Engineer: A lysine on one of the target's strands sits amid several binder side chains. The target is a YhcH/YjgK/YiaL family protein from Clostridiaceae, with this sequence: MIYSSIRTWRKEEQIYTERLHKALTFLERLDPETMEDEKFVLEEGTIFGFITSVHTEEIEARRPESHGKHMDIQFLIEGREKIGFIRKNHAIEILTDELKEKDNCFYRKDLDGEIFLDLKPGDFAVFFPEDIHRPQCISGEDSAIRKCVIKIRVD

The starting design is a 63-residue minibinder: GVYRFTDEEQEQLRAALRARIAEKRGIAPSQVSDEDVEDAFYGTDEDDVEVLDAFVREKRAQQ

Modelled complex:
Amino acid sequence: MIYSSIRTWRKEEQIYTERLHKALTFLERLDPETMEDEKFVLEEGTIFGFITSVHTEEIEARRPESHGKHMDIQFLIEGREKIGFIRKNHAIEILTDELKEKDNCFYRKDLDGEIFLDLKPGDFAVFFPEDIHRPQCISGEDSAIRKCVIKIRVD
Amino acid sequence: GVYRFTDEEQEQLRAALRARIAEKRGIAPSQVSDEDVEDAFYGTDEDDVEVLDAFVREKRAQQ
């Protein structure tokens, strides 16, 4: 898991792979005043994503999840969002295994040792296949958020 | 370059995903739930990514 900001990520630029660098460069160039909620493809078969406007929910309503063949960039454009994080371990129960059908697993909601990233506009997190993330958790009273999610194929 | 979907293209992609799900299940497209279409639209399943990529190739060829 990487937790950083679009304003400072270039200070550690050498840690990012070519695919992550391409995605973060795209995010860096987004204009909050002119962007539309849209699906996009940066690199066919490899890098794609979407900008979406949604409402956060109570932590207990959100399902912790992971992907087997893709990493996620979760980038906050507007509002406030908490995203739960825990690394996979053998004690964590899989509730729904859809890796073959949907490249997705859902996990039990009661996770001992889960931490919450409190994202503000311009913050991002990167979740690898070994990372369990619980996105779209409420932070404060205002549930309205706008975010960009980028999916990157792992080799 | 980056391919950005218009609102119309996003609805066309949803229709293509619905048709693919229906075909795989042997049911009518109207019998596919909106939830399953949205899971495919926002998801990373290999079949759904193939639909996405084919859509982009077709649209680029028309430009």

How do they meet?

Analyst: That lysine is the target's K39, flanked by binder F5, Q10, L13, F41 and L52. The binder's opening loop pairs with the backbone of that strand, while its third helix lies across target V41, E44 and F48. Every structure and outcome here comes from computation, with nothing measured.

Engineer: Binder D45, in the loop before helix 3, rests against target E101 and K102. Would you expect D45I to help this binder engage the target?

Analyst: No, it should hinder engagement. Isoleucine keeps both neighbours, and binder E46 gains a salt bridge to target R153, so the contacts don't explain the loss. A side chain branched near the backbone may suit this loop poorly.

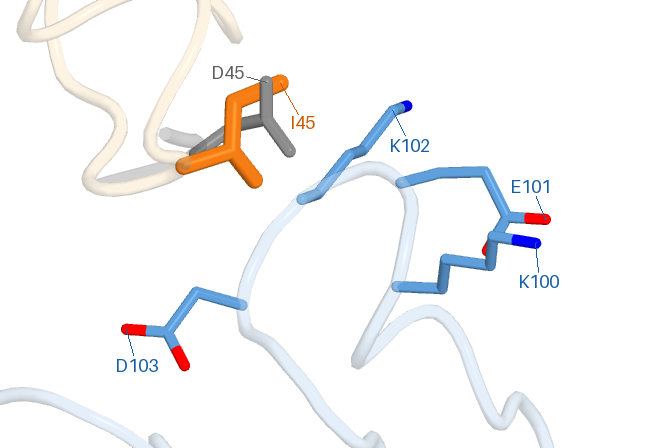
D45I beside target K100 through D103, with the old side chain gray, the new one orange and target residues blue. Throughout, dashed lines are the polar contacts of just the one model drawn; the text goes by what most predictions agree on, which may be fewer bonds.

Engineer: In helix 3, binder R57 grazes target E44 and R60 forms a salt bridge with it. What happens to binding with R57H/R60Q?

Analyst: Binding probably deteriorates. Both replacements only brush E44. Losing positive charge beside that carboxylate is the likely cause, though the trial doesn't separate the mutations.

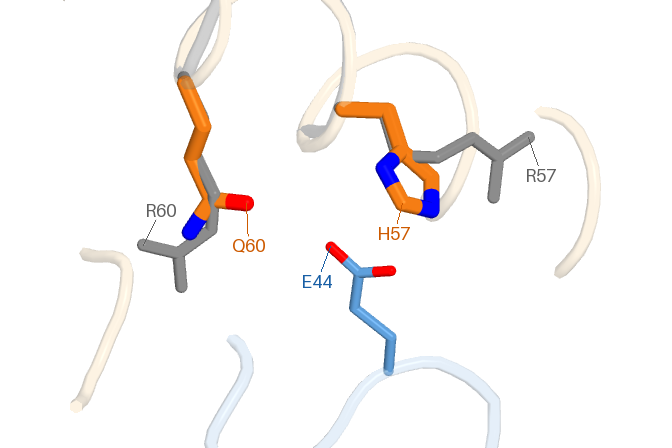
R57H/R60Q beside target E44.

Engineer: Binder Y3 makes a backbone hydrogen bond with target V41, and D36 in helix 2 just reaches target K102. Would swapping the best design so far for Y3I/D36A improve our hit?

Analyst: No, a large predicted setback. I3 keeps the backbone bond, A36 loses touch with the target, and binder D39 loses its salt bridge to K102. Either mutation could be responsible.

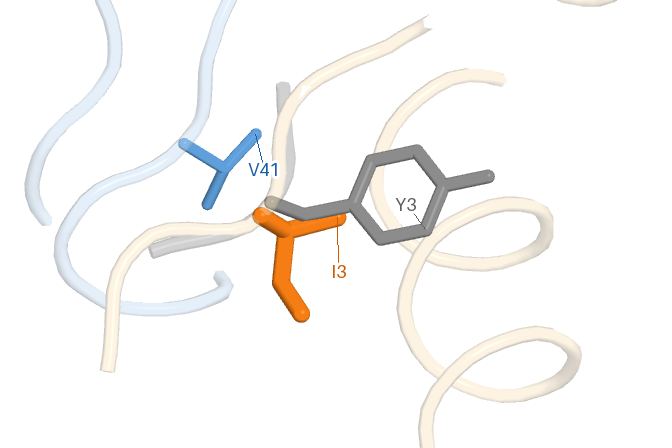
Y3I beside target V41.

Engineer: Binder F5, in the opening loop, lies against target K39 and pairs with its backbone. Would you expect F5E to help?

Analyst: No, it should hinder engagement severely. The model cannot place this binder confidently, so there are no contacts to interpret. Glutamate might seem a natural partner for lysine, but this position probably needs a nonpolar group against the lysine's hydrocarbon stem.

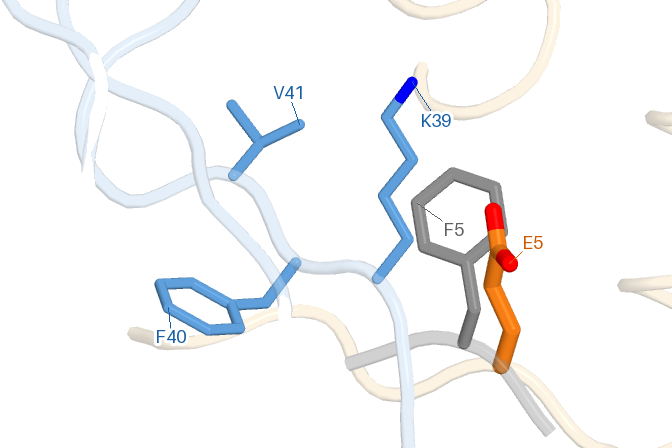
F5E with target K39, F40 and V41.

Engineer: What happens when that same phenylalanine beside K39 is changed by F5M?

Analyst: Binding probably stays level. Methionine preserves the backbone bond and the packing, suggesting that a flexible hydrophobic chain can stand in for the ring. With no gain, F5 stays.

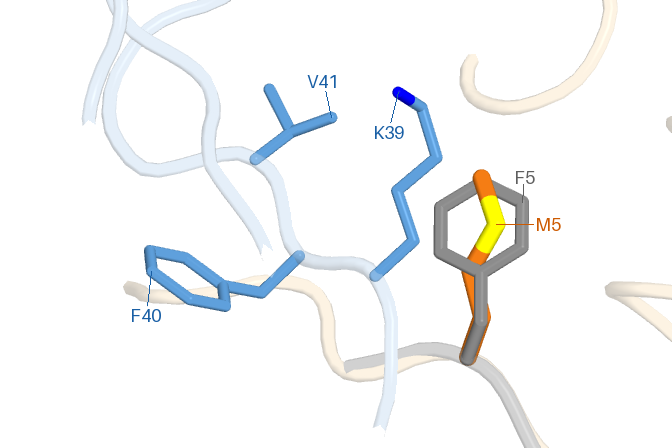
F5M with target K39, F40 and V41.

Engineer: Next door, binder R4 leans on target E38 and forms a salt bridge with it. Would the R4Q variant improve our hit?

Analyst: No, it is a predicted setback. Glutamine still touches E38 and hydrogen-bonds to it, but a neutral amide probably cannot replace the attraction between opposite charges.

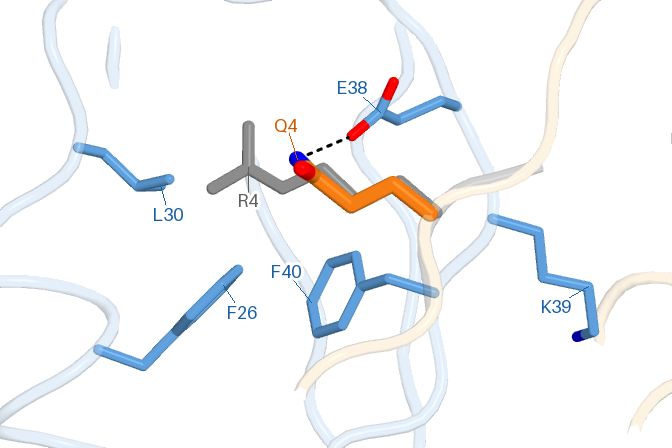
R4Q with target F26, E38, K39 and F40.

Engineer: Binder V49 in helix 3 sits against target F48. Would you expect V49Y to help engagement?

Analyst: No, it should hinder it greatly. Tyrosine touches target G45, F48 and H70 and hydrogen-bonds to H70, while binder E46 gains a salt bridge to target R153. Those additions don't explain the result, though the ring may be too bulky to fit comfortably.

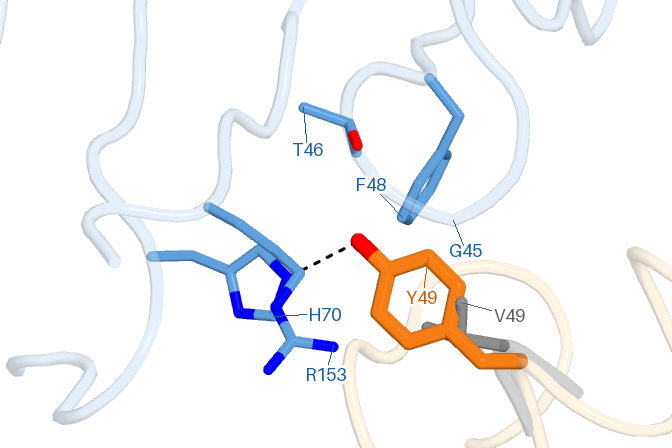
V49Y among target G45, F48, H70 and R153.

Engineer: Binder D45 still meets target E101 and K102, and V49 meets target F48. What happens with D45W/V49N?

Analyst: Binding probably stays level, so neither is kept. Both replacements retain those neighbours. Binder R25 gains a salt bridge to E101, and binder T44 trades its F48 contact for a hydrogen bond to target H67. Both mutations could be harmless, or their effects could cancel.

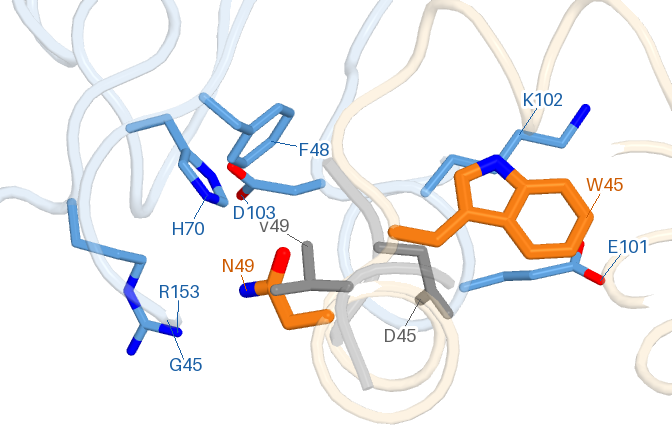
D45W/V49N with target F48, H70, E101 and K102.

Engineer: Binder Y3 holds target V41 through its backbone. Would swapping to Y3M improve our hit?

Analyst: No, the prediction is a major setback. That bond survives, and the opening loop picks up contacts with target M35 and F40. However, binder F5 loses its backbone bond to target K39, binder D39 its bridge to target K102, and binder D45 its contact with target E101. Tyrosine may help position the loop for strand pairing.

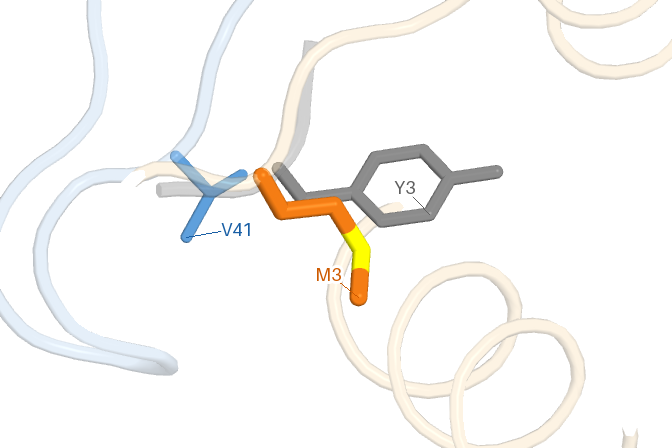
Y3M beside target V41.

Engineer: Binder Y42 in helix 2 contacts target F50, and L52 in helix 3 nestles against target K39, V41 and F48. Would you expect Y42F/L52F to help?

Analyst: No, it should hinder engagement. F42 keeps F50, while F52 keeps K39 and F48 but loses V41. The opening loop gains contacts with target F40 and V41. Either the larger residue at 52 or the missing hydroxyl at 42 could be the cost.

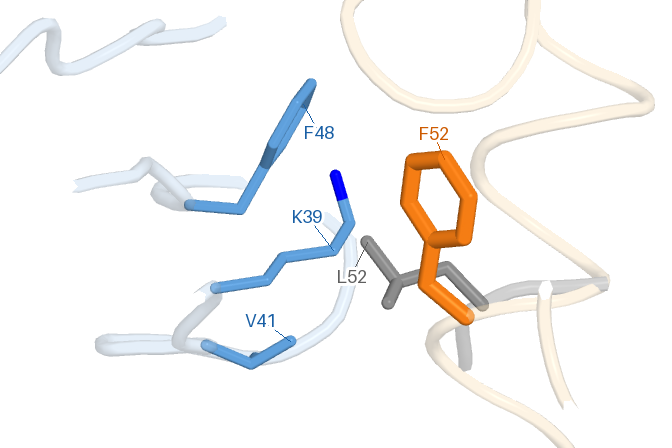
L52F with target K39, V41 and F48.

Engineer: What happens if that leucine against K39, V41 and F48 changes alone, as L52Q?

Analyst: Binding probably improves. Glutamine keeps those neighbours and adds a hydrogen bond to K39. It seems to supply enough carbon for packing while offering the lysine a polar partner. L52Q is carried forward in the best design so far.

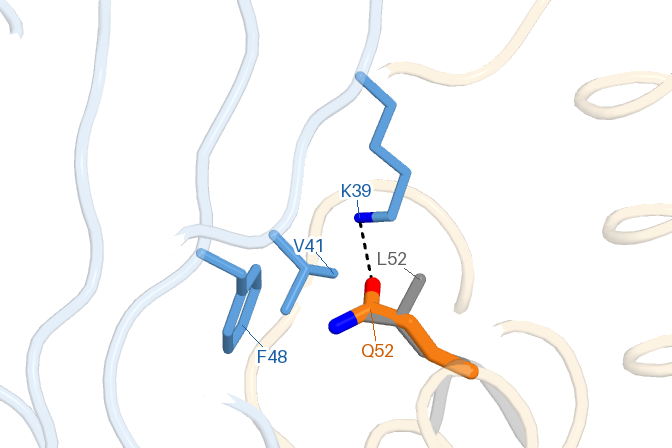
L52Q with target K39, V41 and F48.

Engineer: Binder F5 still lies on target K39 and bonds to its backbone. Would adding F5W improve our hit?

Analyst: No, a large setback is expected. Tryptophan keeps both interactions and reaches target F40, but binder Q10 loses its hydrogen bond to the K39 backbone. The bigger ring may crowd a spot that accommodates phenylalanine or methionine.

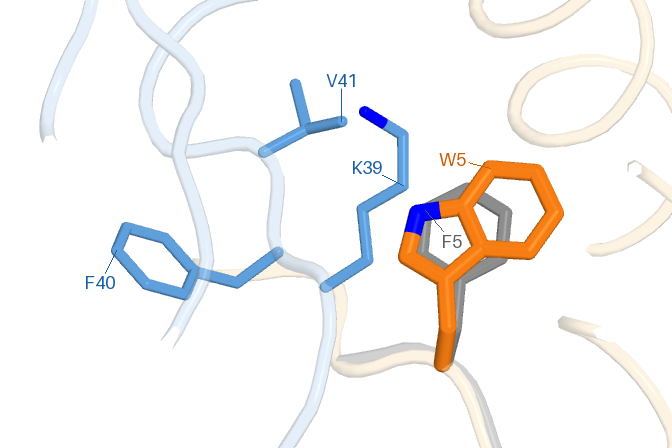
F5W with target K39, F40 and V41.

Engineer: Binder F41 in helix 2 touches target K39 and hydrogen-bonds to it through the binder's backbone. E46 in helix 3 now forms salt bridges with target K69 and R153. Would you expect F41R/E46R to help?

Analyst: No, it should hinder engagement badly. R41 keeps its contacts, but R46 has no stable partner. Binder Q10 loses its bond to K39, and binder R4 its packing against target E38. Both mutations put positive charge near positive target residues, so repulsion is plausible at either.

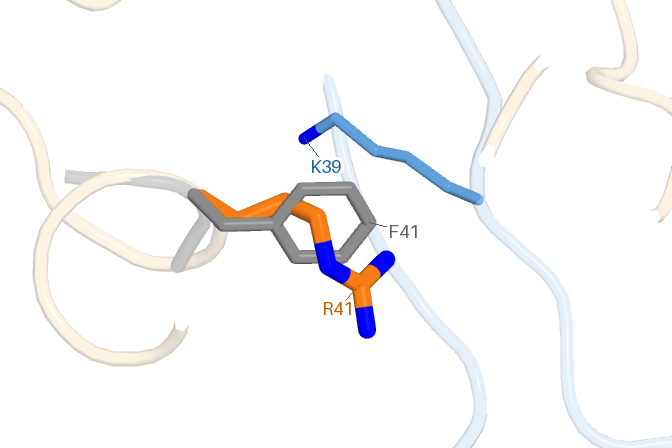
F41R beside target K39.

Engineer: Binder D39 in helix 2 forms a salt bridge with target K102, while V56 in helix 3 lightly touches target V41 and E44. What happens with D39L/V56G?

Analyst: Binding probably deteriorates sharply. Neither replacement holds a target contact, though binder R57 settles against E44. The lost charge pair may matter, and glycine tends to destabilize helices, but their shares are unknown.

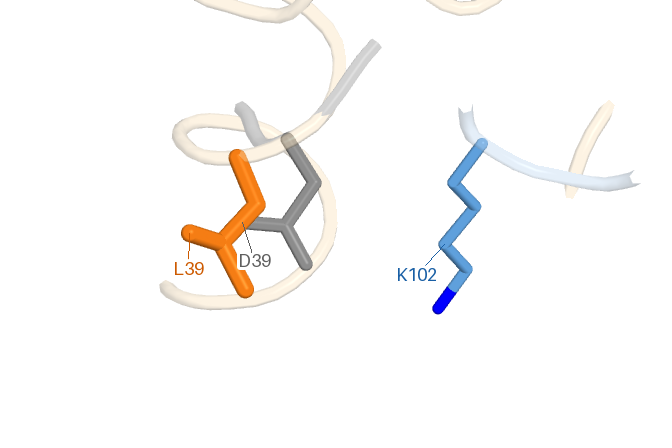
D39L beside target K102.

Engineer: Binder S33, in the loop after helix 1, has no lasting contact with the target. Would S33A improve our hit?

Analyst: No, it's predicted to be a lateral change. Alanine makes no stable contact either, which fits a position away from the interface. S33 stays.

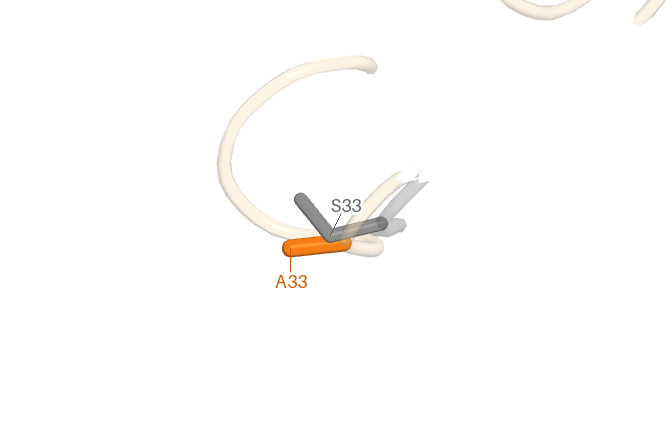
S33A, with no target residue near enough to draw.

Engineer: Binder V49 rests on target F48, and R60 pairs with target E44. Would you expect V49F/R60T to help?

Analyst: No, it should hinder engagement considerably. F49 reaches target H70 as well as F48, but T60 lets go of E44, and binder D53 sits close to that like charge. The ring echoes V49Y and the lost arginine echoes R57H/R60Q, so both may contribute.

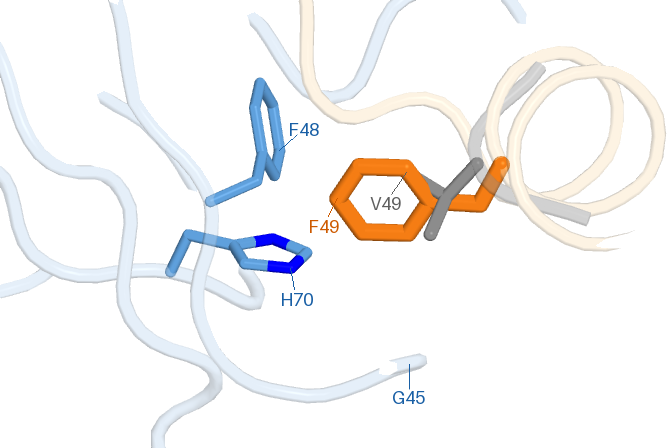
V49F with target G45, F48 and H70.

Engineer: Binder Y42 lies against target F50. What happens with Y42D?

Analyst: Binding probably deteriorates. Aspartate still touches F50, but a short, charged side chain is presumably a poorer companion for an aromatic ring.

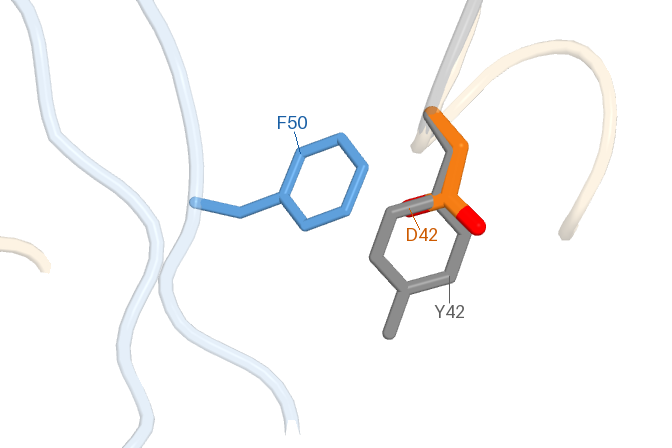
Y42D beside target F50.

Engineer: Binder D45 adjoins target E101 and K102. D53 in helix 3 touches target E44 and hydrogen-bonds to the backbone of target G45. Would swapping the best design so far for D45W/D53T improve our hit?

Analyst: Yes, a predicted improvement, and both are kept. W45 rests on K102, and T53 keeps the G45 bond without pressing on E44. Binder F5 gains target F40 and V41, binder T44 shifts a hydrogen bond from target D103 to H67, and binder E46 loses its bridge to target K69. Each mutation removes a carboxylate beside a target glutamate, which may ease repulsion, but neither is tested alone.

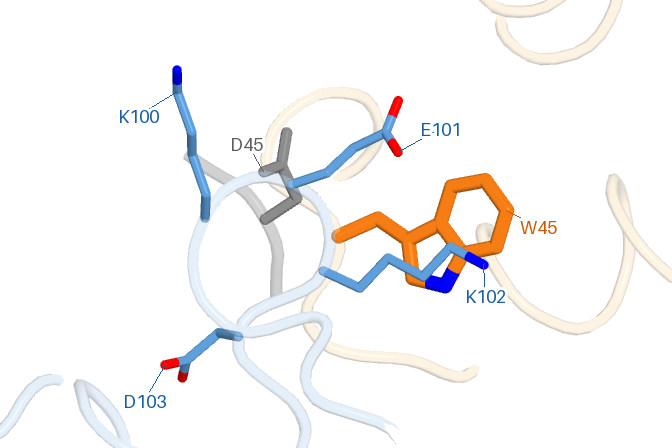
D45W beside target K100 through D103.

Engineer: Binder K24 in helix 1 has no regular target partner, while F41 flanks target K39. Would you expect K24Y/F41W to help?

Analyst: No, it should hinder engagement greatly. Y24 reaches target E101 and W41 keeps its K39 contacts, but binder Q10 loses its hold on target E38 and K39. The larger ring at 41 may displace Q10, though Y24 could also contribute.

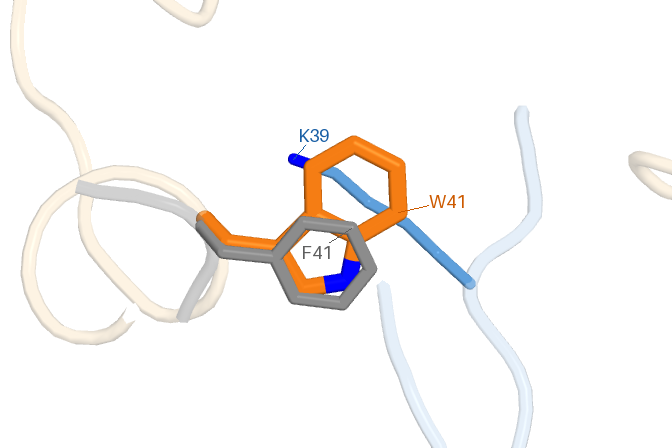
F41W beside target K39.

Engineer: Which design comes out best overall?

Analyst: The one carrying D45W/L52Q/D53T, which is predicted to bind far better than the start and has a confidently modelled interface: GVYRFTDEEQEQLRAALRARIAEKRGIAPSQVSDEDVEDAFYGTWEDDVEVQTAFVREKRAQQ

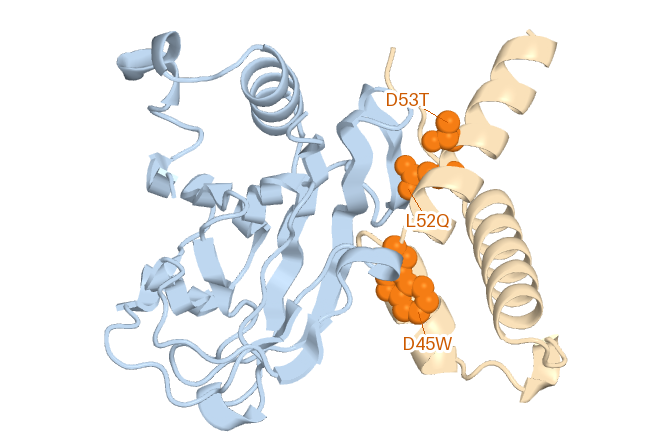
The final complex, with the target pale blue, the binder pale orange and the side chains of D45W/L52Q/D53T as orange spheres.

Engineer: What does this target want from a binder?

Analyst: The predictions favor backbone pairing with target K39 and V41, and a snug enclosure around the lysine. On the binder, that means tyrosine at 3, phenylalanine or methionine at 5, and probably keeping Q10 and F41. Glutamine is favored at 52, although its hydrogen bond to K39 is absent from the final model, where binder D48 forms a salt bridge with the lysine.

Around that centre, they favor binder arginines at 4 and 60 facing target E38 and E44, an aromatic residue at 42 against target F50, and a compact one at 49 against target F48. Tryptophan at 45 and threonine at 53 are favored as a pair over aspartates.

They argue against an acid at binder position 5 or 42, tryptophan at 5, isoleucine at 45 and aromatic rings at 49. Less certainly, they disfavor arginines facing the target's lysines. Extra contacts alone are a poor guide, especially when a hydrogen bond to the target's K39 backbone is lost in exchange.